User: The target is a MazG-like nucleotide pyrophosphohydrolase family protein from Bacillaceae, and the binder is a nanobody. How does the starting design sit?

Target: MSDKNIVTETQESFYIYIERVARGAMNIAEKIREEQVGEAMNMIADFSEGVMWISQVIELMKNQNYKIDIDPTKLNEFLSEINEGLEREDYVIVADLFEYEIHPFFKQSQGERFIFEG

Starting nanobody: DVQLVESGGGLVQPGGSLRLSCAASGFTFSILDMSWFRQAPGKEREFIGAISQISGRTYYADSEKGRFTISRDNSKNTLYLQMNSLRPEDTAVYYCAASYGLGVTKAEEVDYWGQGTLVTVSS

The two are predicted to dock like this:
């Protein structure tokens, strides 16, 4: 019944998840470079689902008049680039994408907070 | 608050089977993975396997070559670890864990721990 509690709990989970995804991006790059491609592919699948959750939370909070300075369209661009690299079996590019583009994006995002604008 | 309570530990003979349970609570809108670790005397906590909350996909440590199976009962919010062909070296405290993040396999990256349940494999 506490809509306010659900909003707050979701925002808190979001902040923690953003931090953990940044670490996850580096772990994925490392796994690829260590030739553990099967494990990396599983983590990339989890990353894709995590991105969808992040985008859903941002939209949900927007409907509650909260705004956060994190651009979800950039996340969709990352997923597209990952898929292109995987389709070409260019694991060097995929590892570089995670280390040099995805990781910094989430590191920058760690300081962002939902701001009520109602 | 996330709370994890393990049960099902005990004494079992070599070659036997045992199923551990982890009752999880405190999830209201969650992206947490759930996992099993174990800690033998004098050793570090060792990853066994996990299940992703969002996808339901399971993943295991390479060293756990098919003897252990992780499953979840969504209606009871309970995680299971089925252990078959048990050996004396499987003697350990088994921990349920929950983590935010992607493919967490390291104990230092776990966000929530249960209290553990002792499994002893002995003749």
């Amino acid at each position: 019944m506490s809509d306010k509690n659900i909003v707050t709990e979701t925002q808190e989970s979001f902040y923690i998840y953003i931090e953990r995804v940044a670490r996850g991006a580096m772990n994925i790059a490392e796994k690829i470079r260590e030739e553990q491609v099967g494990e990396a592919m599983n983590m990339i699948a989890d990353f894709s689902e995590g991105v969808m959750w992040i985008s859903q939370v941002i939209e949900l909070m927007k409907n509650q008049n909260y705004k956060i300075d994190i651009d979800p369209t950039k996340l969709n661009e990352f997923l597209s680039e990952i898929n292109e690299g995987l389709e070409r079996e260019d694991y060097v590019i995929v590892a570089d994408l995670f280390e040099y583009e995805i990781h910094p994006f989430f590191k920058q995002s760690q300081g962002e907070r939902f701001i009520f604008e109602g | 608050d996330v709370q994890l309570v393990e049960s099902g530990g005990g004494l079992v003979q070599p070659g036997g089977s045992l199923r551990l349970s982890c009752a999880a609570s405190g999830f209201t809108f969650s992206i947490l993975d759930m996992s099993w670790f174990r800690q033998a005397p004098g050793k570090e906590r060792e990853f066994i396997g996990a299940i992703s909350q969002i996808s339901g996909r399971t993943y295991y440590a390479d060293s756990e070559k098919g003897r252990f199976t992780i499953s979840r009962d969504n209606s009871k919010n309970t995680l299971y670890l089925q252990m078959n062909s048990l050996r004396p070296e499987d003697t350990a405290v088994y921990y349920c864990a929950a983590s935010y993040g992607l493919g967490v396999t390291k104990a230092e990256e776990v966000d929530y721990w249960g209290q553990g349940t002792l499994v002893t494999v002995s003749s």

Model: It lies against the target's helices. Numbering each chain sequentially, CDR1 residues F29 and I31 cover target W53, while in CDR2, I54 meets target E49 and R57 pairs with target D46. In CDR3, Y100 hydrogen-bonds to target S13, L102 nestles by target V21 and F47, and E109 and D111 form salt bridges with target R23 and R20, respectively.

All structures and binding outcomes here are computed predictions rather than measurements. Each mutant is compared with the template, the best nanobody so far.

User: Binder G101 grazes target Y17 and R20, and D111 pairs with that arginine. What do G101D and D111W do?

Model: Predicted binding is much weaker, and no reliable pose emerges. Tryptophan cannot keep the salt bridge, and aspartate may crowd the space glycine leaves, so either edit could be responsible.

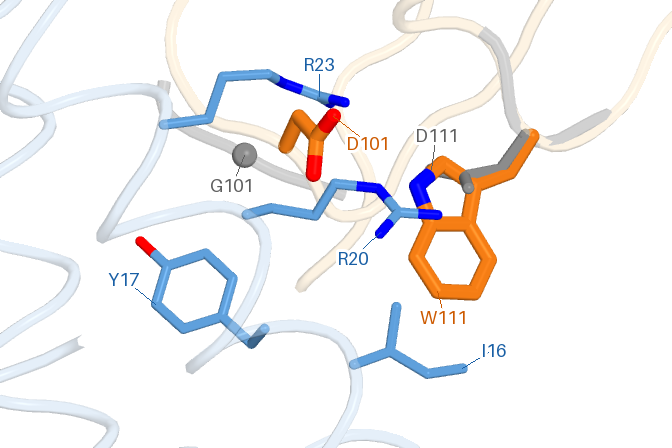
G101D and D111W are overlaid on the template's pose, with old side chains gray, new ones orange, and target I16, Y17, R20 and R23 blue. The close-ups each come from a single predicted structure, whose polar contacts are dashed; the text follows the consensus of the predictions, so the two can differ.

User: What about I54F with E109M? I54 rests on target E49, and E109 pairs with target R23.

Model: They are expected to reduce affinity, so the template stays. The mutant's placement is uncertain, but the lost charge pair and the bulkier ring are both plausible costs.

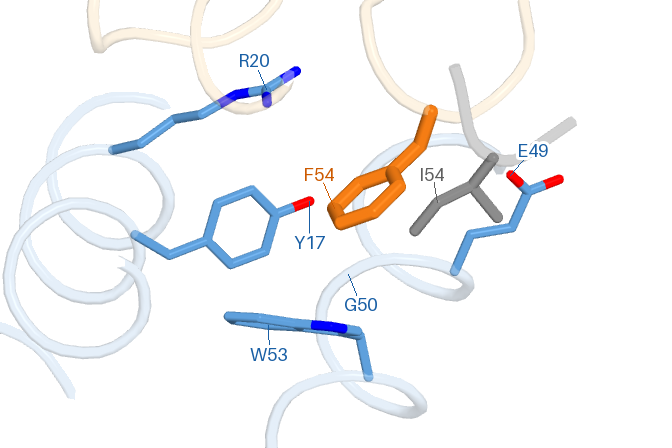
I54F is shown with target Y17, R20, E49, G50 and W53.

User: I31 lies against target Y17 and W53, while Y100 touches target S13, I16 and R20. How do I31F and Y100A fare?

Model: This mutant has far weaker predicted binding and no dependable pose. Alanine lacks tyrosine's ring and hydroxyl, which probably removes an anchor, though I31F may contribute.

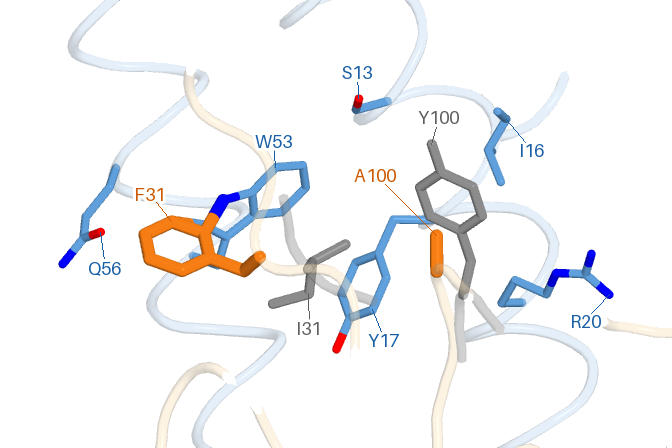
Y100A and I31F appear beside target S13, I16, Y17, R20, W53 and Q56.

User: Suppose I31R replaces that same isoleucine, and G103L replaces a glycine that skims target M43 and D46?

Model: Predicted binding is essentially unchanged, and neither edit is kept. R31 still touches target Y17 and W53, adding salt bridges to target D46 and E49 and a hydrogen bond to the D46 backbone. L103 meets target N42 and M43, its backbone hydrogen-bonding to D46, and binder S52 bonds to target E49. These extra contacts don't explain the flat result; perhaps the cost of stripping water from charged groups offsets them.

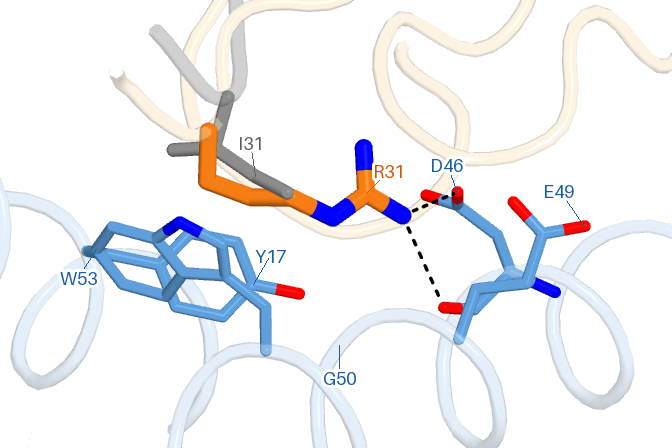
I31R is drawn with target Y17, D46, E49, G50 and W53.

User: And I54L with G101N, where isoleucine meets target E49 and glycine brushes target Y17 and R20?

Model: The pair is expected to reduce affinity sharply, leaving the pose unresolved. Leucine is a conservative swap, so suspicion falls on position 101, where the loop may need glycine's small size or flexibility.

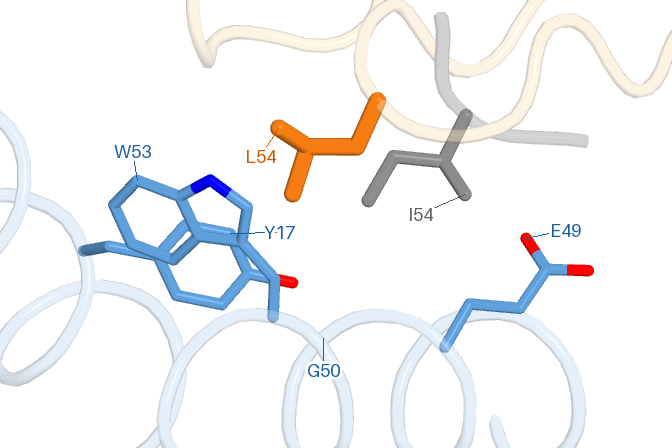
I54L appears with target Y17, E49, G50 and W53.

User: S52 only just reaches target D46, and Y100 hydrogen-bonds to target S13. What follows from S52N and Y100F?

Model: Predicted binding is much weaker, with no trustworthy placement. Phenylalanine keeps the ring but drops the hydroxyl, suggesting that the bond to target S13 matters, although the two edits aren't separated here.

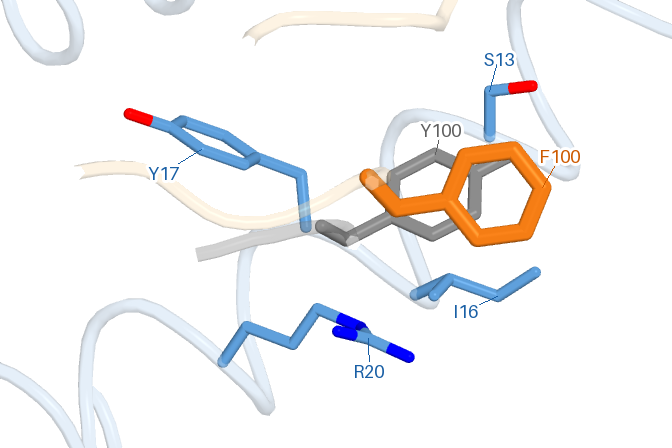
Y100F is shown beside target S13, I16, Y17 and R20.

User: L102 sits among target V21, G24, D46 and F47. What if L102K comes with G101F, at the glycine near target Y17 and R20?

Model: Modelled binding is weaker, and the new contacts are uncertain. Lysine would bring a charge into a largely nonpolar pocket, and phenylalanine may not fit where glycine does.

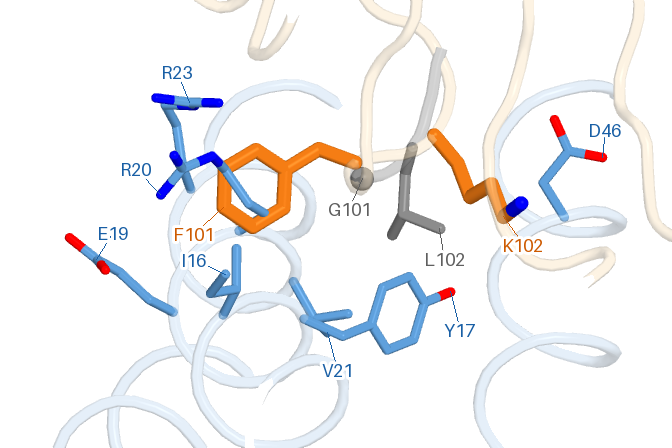
L102K and G101F are laid onto the template's pose by target I16, Y17, E19, R20, V21, R23 and D46.

User: How about Y100L and L102V, changing the tyrosine on target S13 and the leucine in that pocket?

Model: They are expected to reduce affinity, and no clear pose results. Hydrophobicity alone seems insufficient: leucine cannot supply tyrosine's hydrogen bond, and valine may not reach as far into the pocket.

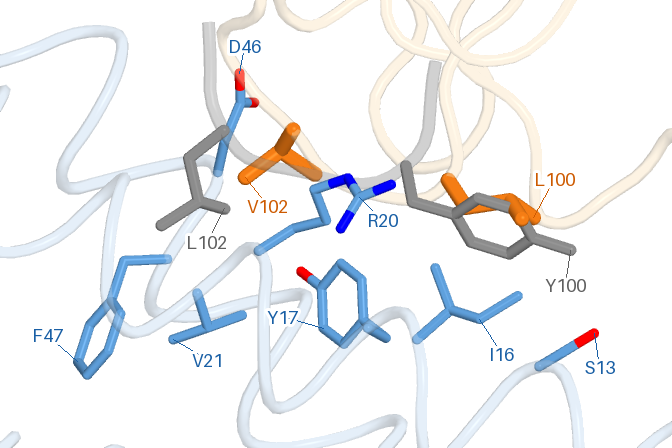
L102V and Y100L are overlaid on the template's pose with target S13, I16, Y17, R20, V21, D46 and F47.

User: G101A and L102G alter the light touch on target Y17 and R20 and the same pocket contact. What happens?

Model: Predicted binding becomes far weaker, without a settled pose. Glycine at 102 would leave the pocket empty, and even a methyl group at 101 may be unwelcome.

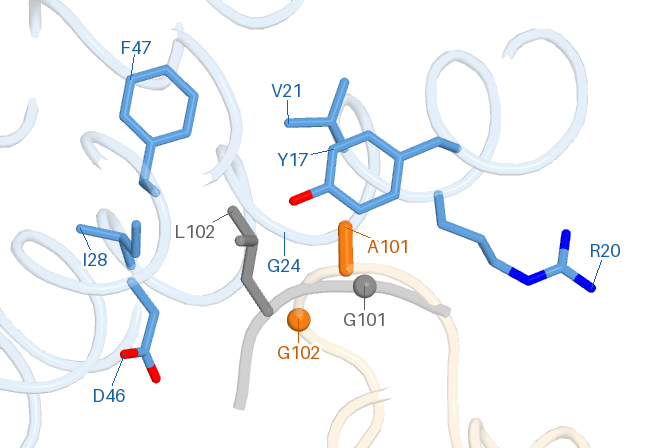
L102G and G101A appear among target Y17, R20, V21, G24, I28, D46 and F47.

User: What of I31P and V104T? I31 touches target Y17 and W53, while V104 has no lasting contact.

Model: Predicted binding is stronger, and this mutant becomes the template. P31 keeps both aromatic partners, T104 makes no consistent contact, and binder S30 gains a hydrogen bond to target S13. Proline may hold CDR1 in a suitable shape, though threonine could help indirectly.

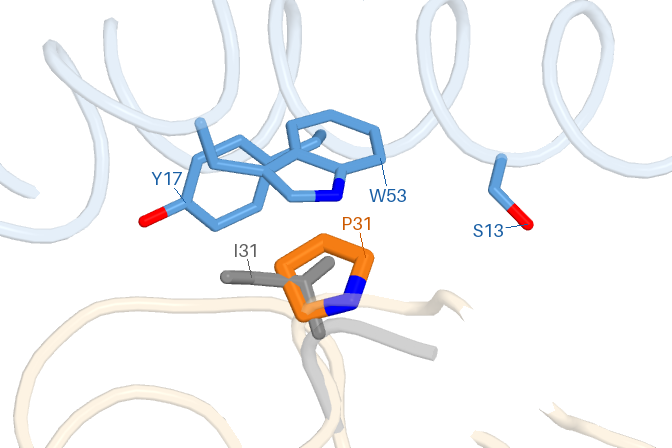
I31P is shown with target S13, Y17 and W53.

User: In this template, S52 grazes target D46 and I54 lies on target E49 and W53. What do S52N and I54L do together?

Model: They are expected to enhance affinity, and both carry forward. N52 rests against target D46 and L54 keeps both partners, possibly making a snugger fit, although binder S30 loses its new hydrogen bond. That points toward Y100F and G101N as the culprits when these edits appear in earlier mutants, with the caveat that the template differs.

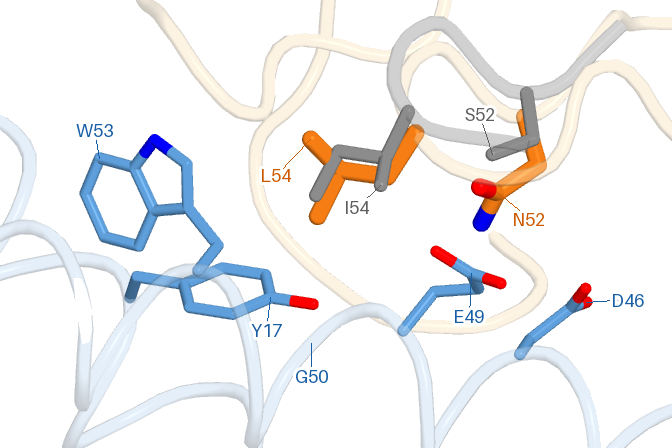
I54L and S52N are drawn with target Y17, D46, E49, G50 and W53.

User: Y100 now touches target S13 and I16 and has a backbone hydrogen bond with target R20. L102 still occupies its pocket. What about Y100Q with L102K?

Model: Computed binding is much weaker, and the mutant cannot be placed reliably. Glutamine can hydrogen-bond but lacks the ring's broad surface, and burying lysine is probably costly.

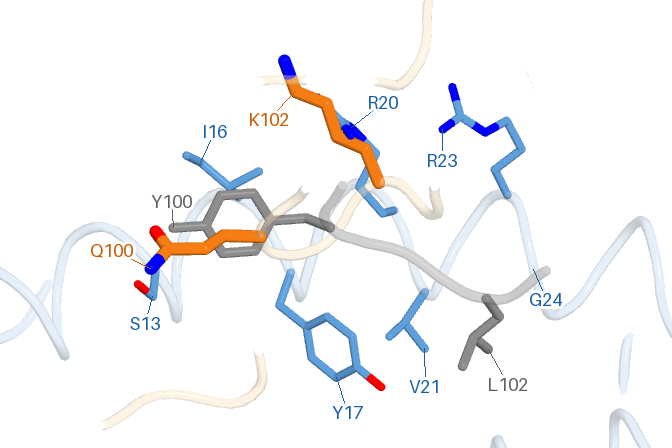
L102K and Y100Q are laid onto the template's pose near target S13, I16, Y17, R20, V21, R23 and G24.

User: And P31K with L102Y, replacing the proline on target Y17 and W53 and the leucine by target V21 and F47?

Model: A large drop in affinity is predicted, with no convincing pose. Lysine gives up proline's rigidity, while tyrosine may push a hydroxyl into nonpolar surroundings. Either could account for it.

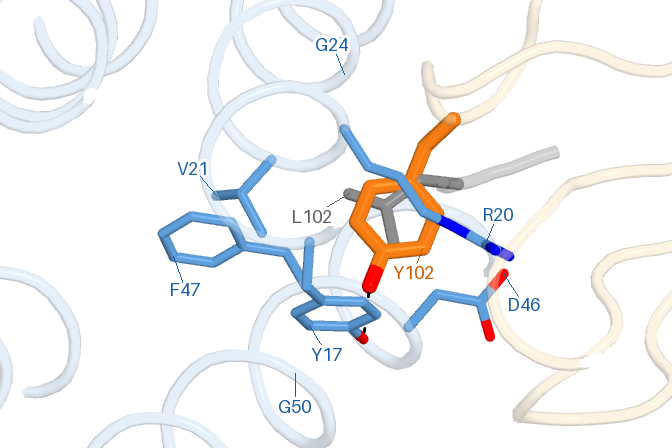
L102Y appears with target Y17, R20, V21, G24, D46, F47 and G50.

User: G26 lightly contacts target E9, and D111 pairs with target R20. How do G26S and D111L fare?

Model: Predicted binding is far weaker. S26 has no stable contact, and L111 meets target I16 instead of R20. Binder Y100 and L102 gain packing around target R20, but binder S55 loses a hydrogen bond to target D46. The added packing apparently cannot replace the lost polar interactions, though G26S may share the blame.

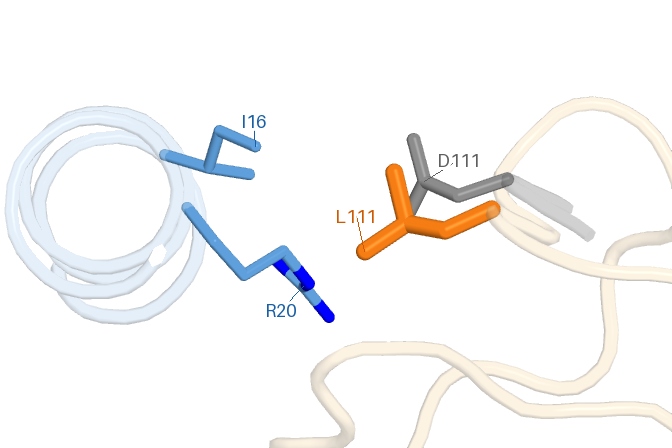
D111L is shown beside target I16 and R20.

User: R57 touches target N42 and pairs with target D46; L102 contacts target V21, G24, D46 and F47. What do R57L and L102F bring?

Model: They are expected to enhance affinity, and both join the template. F102 keeps leucine's partners and also reaches target I28 and M43. L57 stays on target N42 without the salt bridge, and binder S55 settles against target D46. A fuller pocket is a likely reason, though neither edit is tested alone.

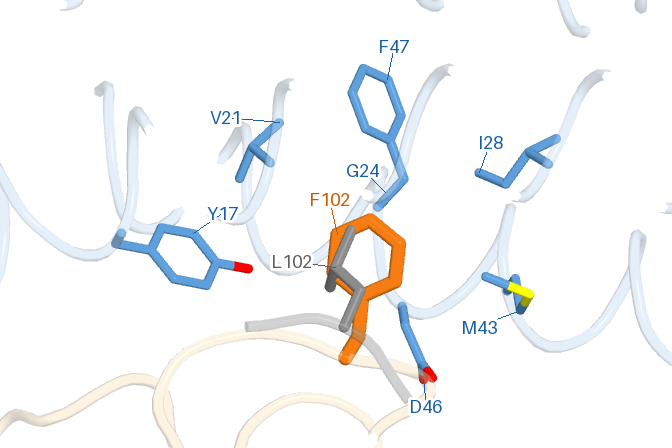
L102F is drawn among target Y17, V21, G24, I28, M43, D46 and F47.

User: N52 rests on target D46, which G103 just brushes. What about N52P and G103L?

Model: Predicted binding is much weaker. L103 gains contacts with target N42 and D46, and binder S30 bonds to target S13. However, P52 scarcely reaches target D46, binder S55 loses its hold on it, and L57 leaves target N42. Since G103L is tolerated in an earlier mutant, proline plausibly distorts CDR2.

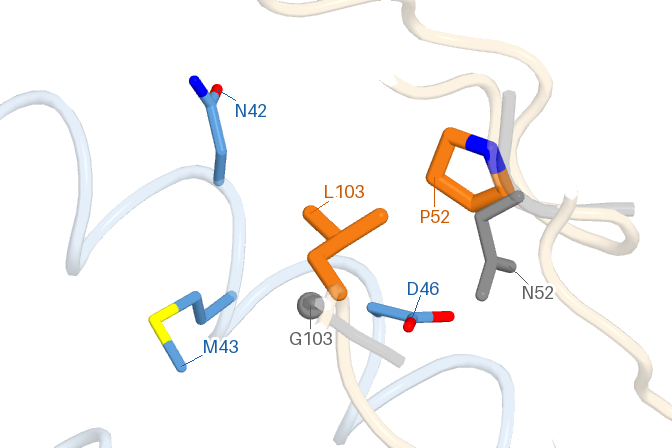
G103L and N52P appear with target N42, M43 and D46.

User: L54 lies on target E49 and W53, and Y100 engages target S13, I16 and R20. What happens with L54V and Y100W?

Model: They are expected to reduce affinity greatly, and the pose is uncertain. Tryptophan probably cannot reproduce tyrosine's hydrogen-bond geometry, and the shorter valine may lose packing.

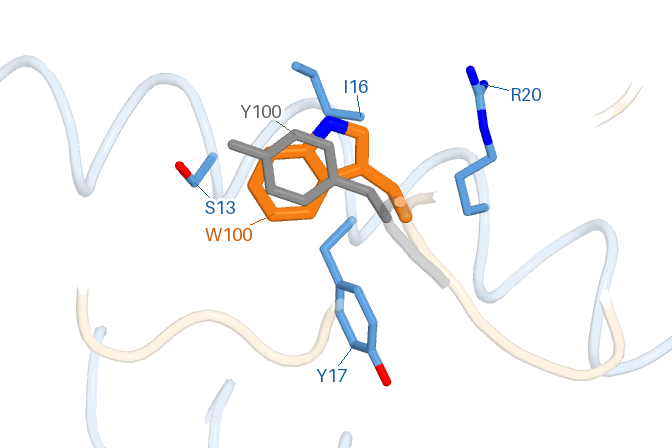
Y100W is shown with target S13, I16, Y17 and R20.

User: Which design is best overall?

Model: The template carrying I31P, S52N, I54L, R57L, L102F and V104T, which has far stronger predicted binding than the start and a confidently modelled interface.

Its sequence: DVQLVESGGGLVQPGGSLRLSCAASGFTFSPLDMSWFRQAPGKEREFIGAINQLSGLTYYADSEKGRFTISRDNSKNTLYLQMNSLRPEDTAVYYCAASYGFGTTKAEEVDYWGQGTLVTVSS

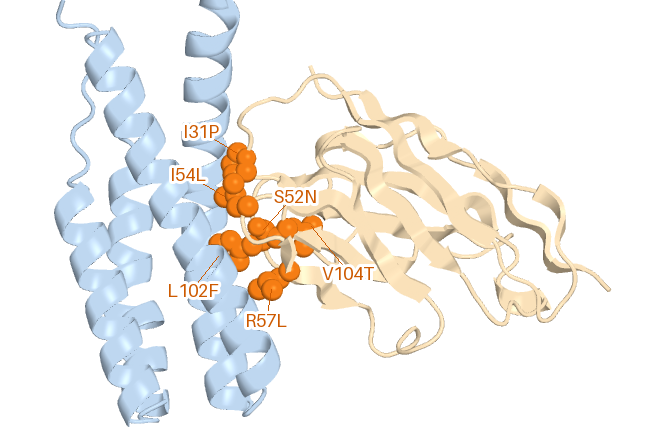
The whole complex shows the target in pale blue and the binder in pale orange, with edited side chains as orange spheres.

User: What does this target want from a binder?

Model: In CDR3, the predictions favor a nonpolar ring at 102 for the pocket around target V21, I28, M43 and F47, tyrosine at 100 for target S13 and I16, glycine at 101, and an acid at 111 facing target R20. Elsewhere, they favor nonpolar F29, P31 and L54 around target W53, small polar N52 and S55 against target D46, and L57 on target N42.

They argue against replacing binder Y100, G101 or D111, putting a smaller, charged or hydroxyl-bearing side chain at 102, or placing proline at 52. Because the edits all come in pairs, these preferences are inferences, and added contacts alone do not guarantee stronger predicted binding.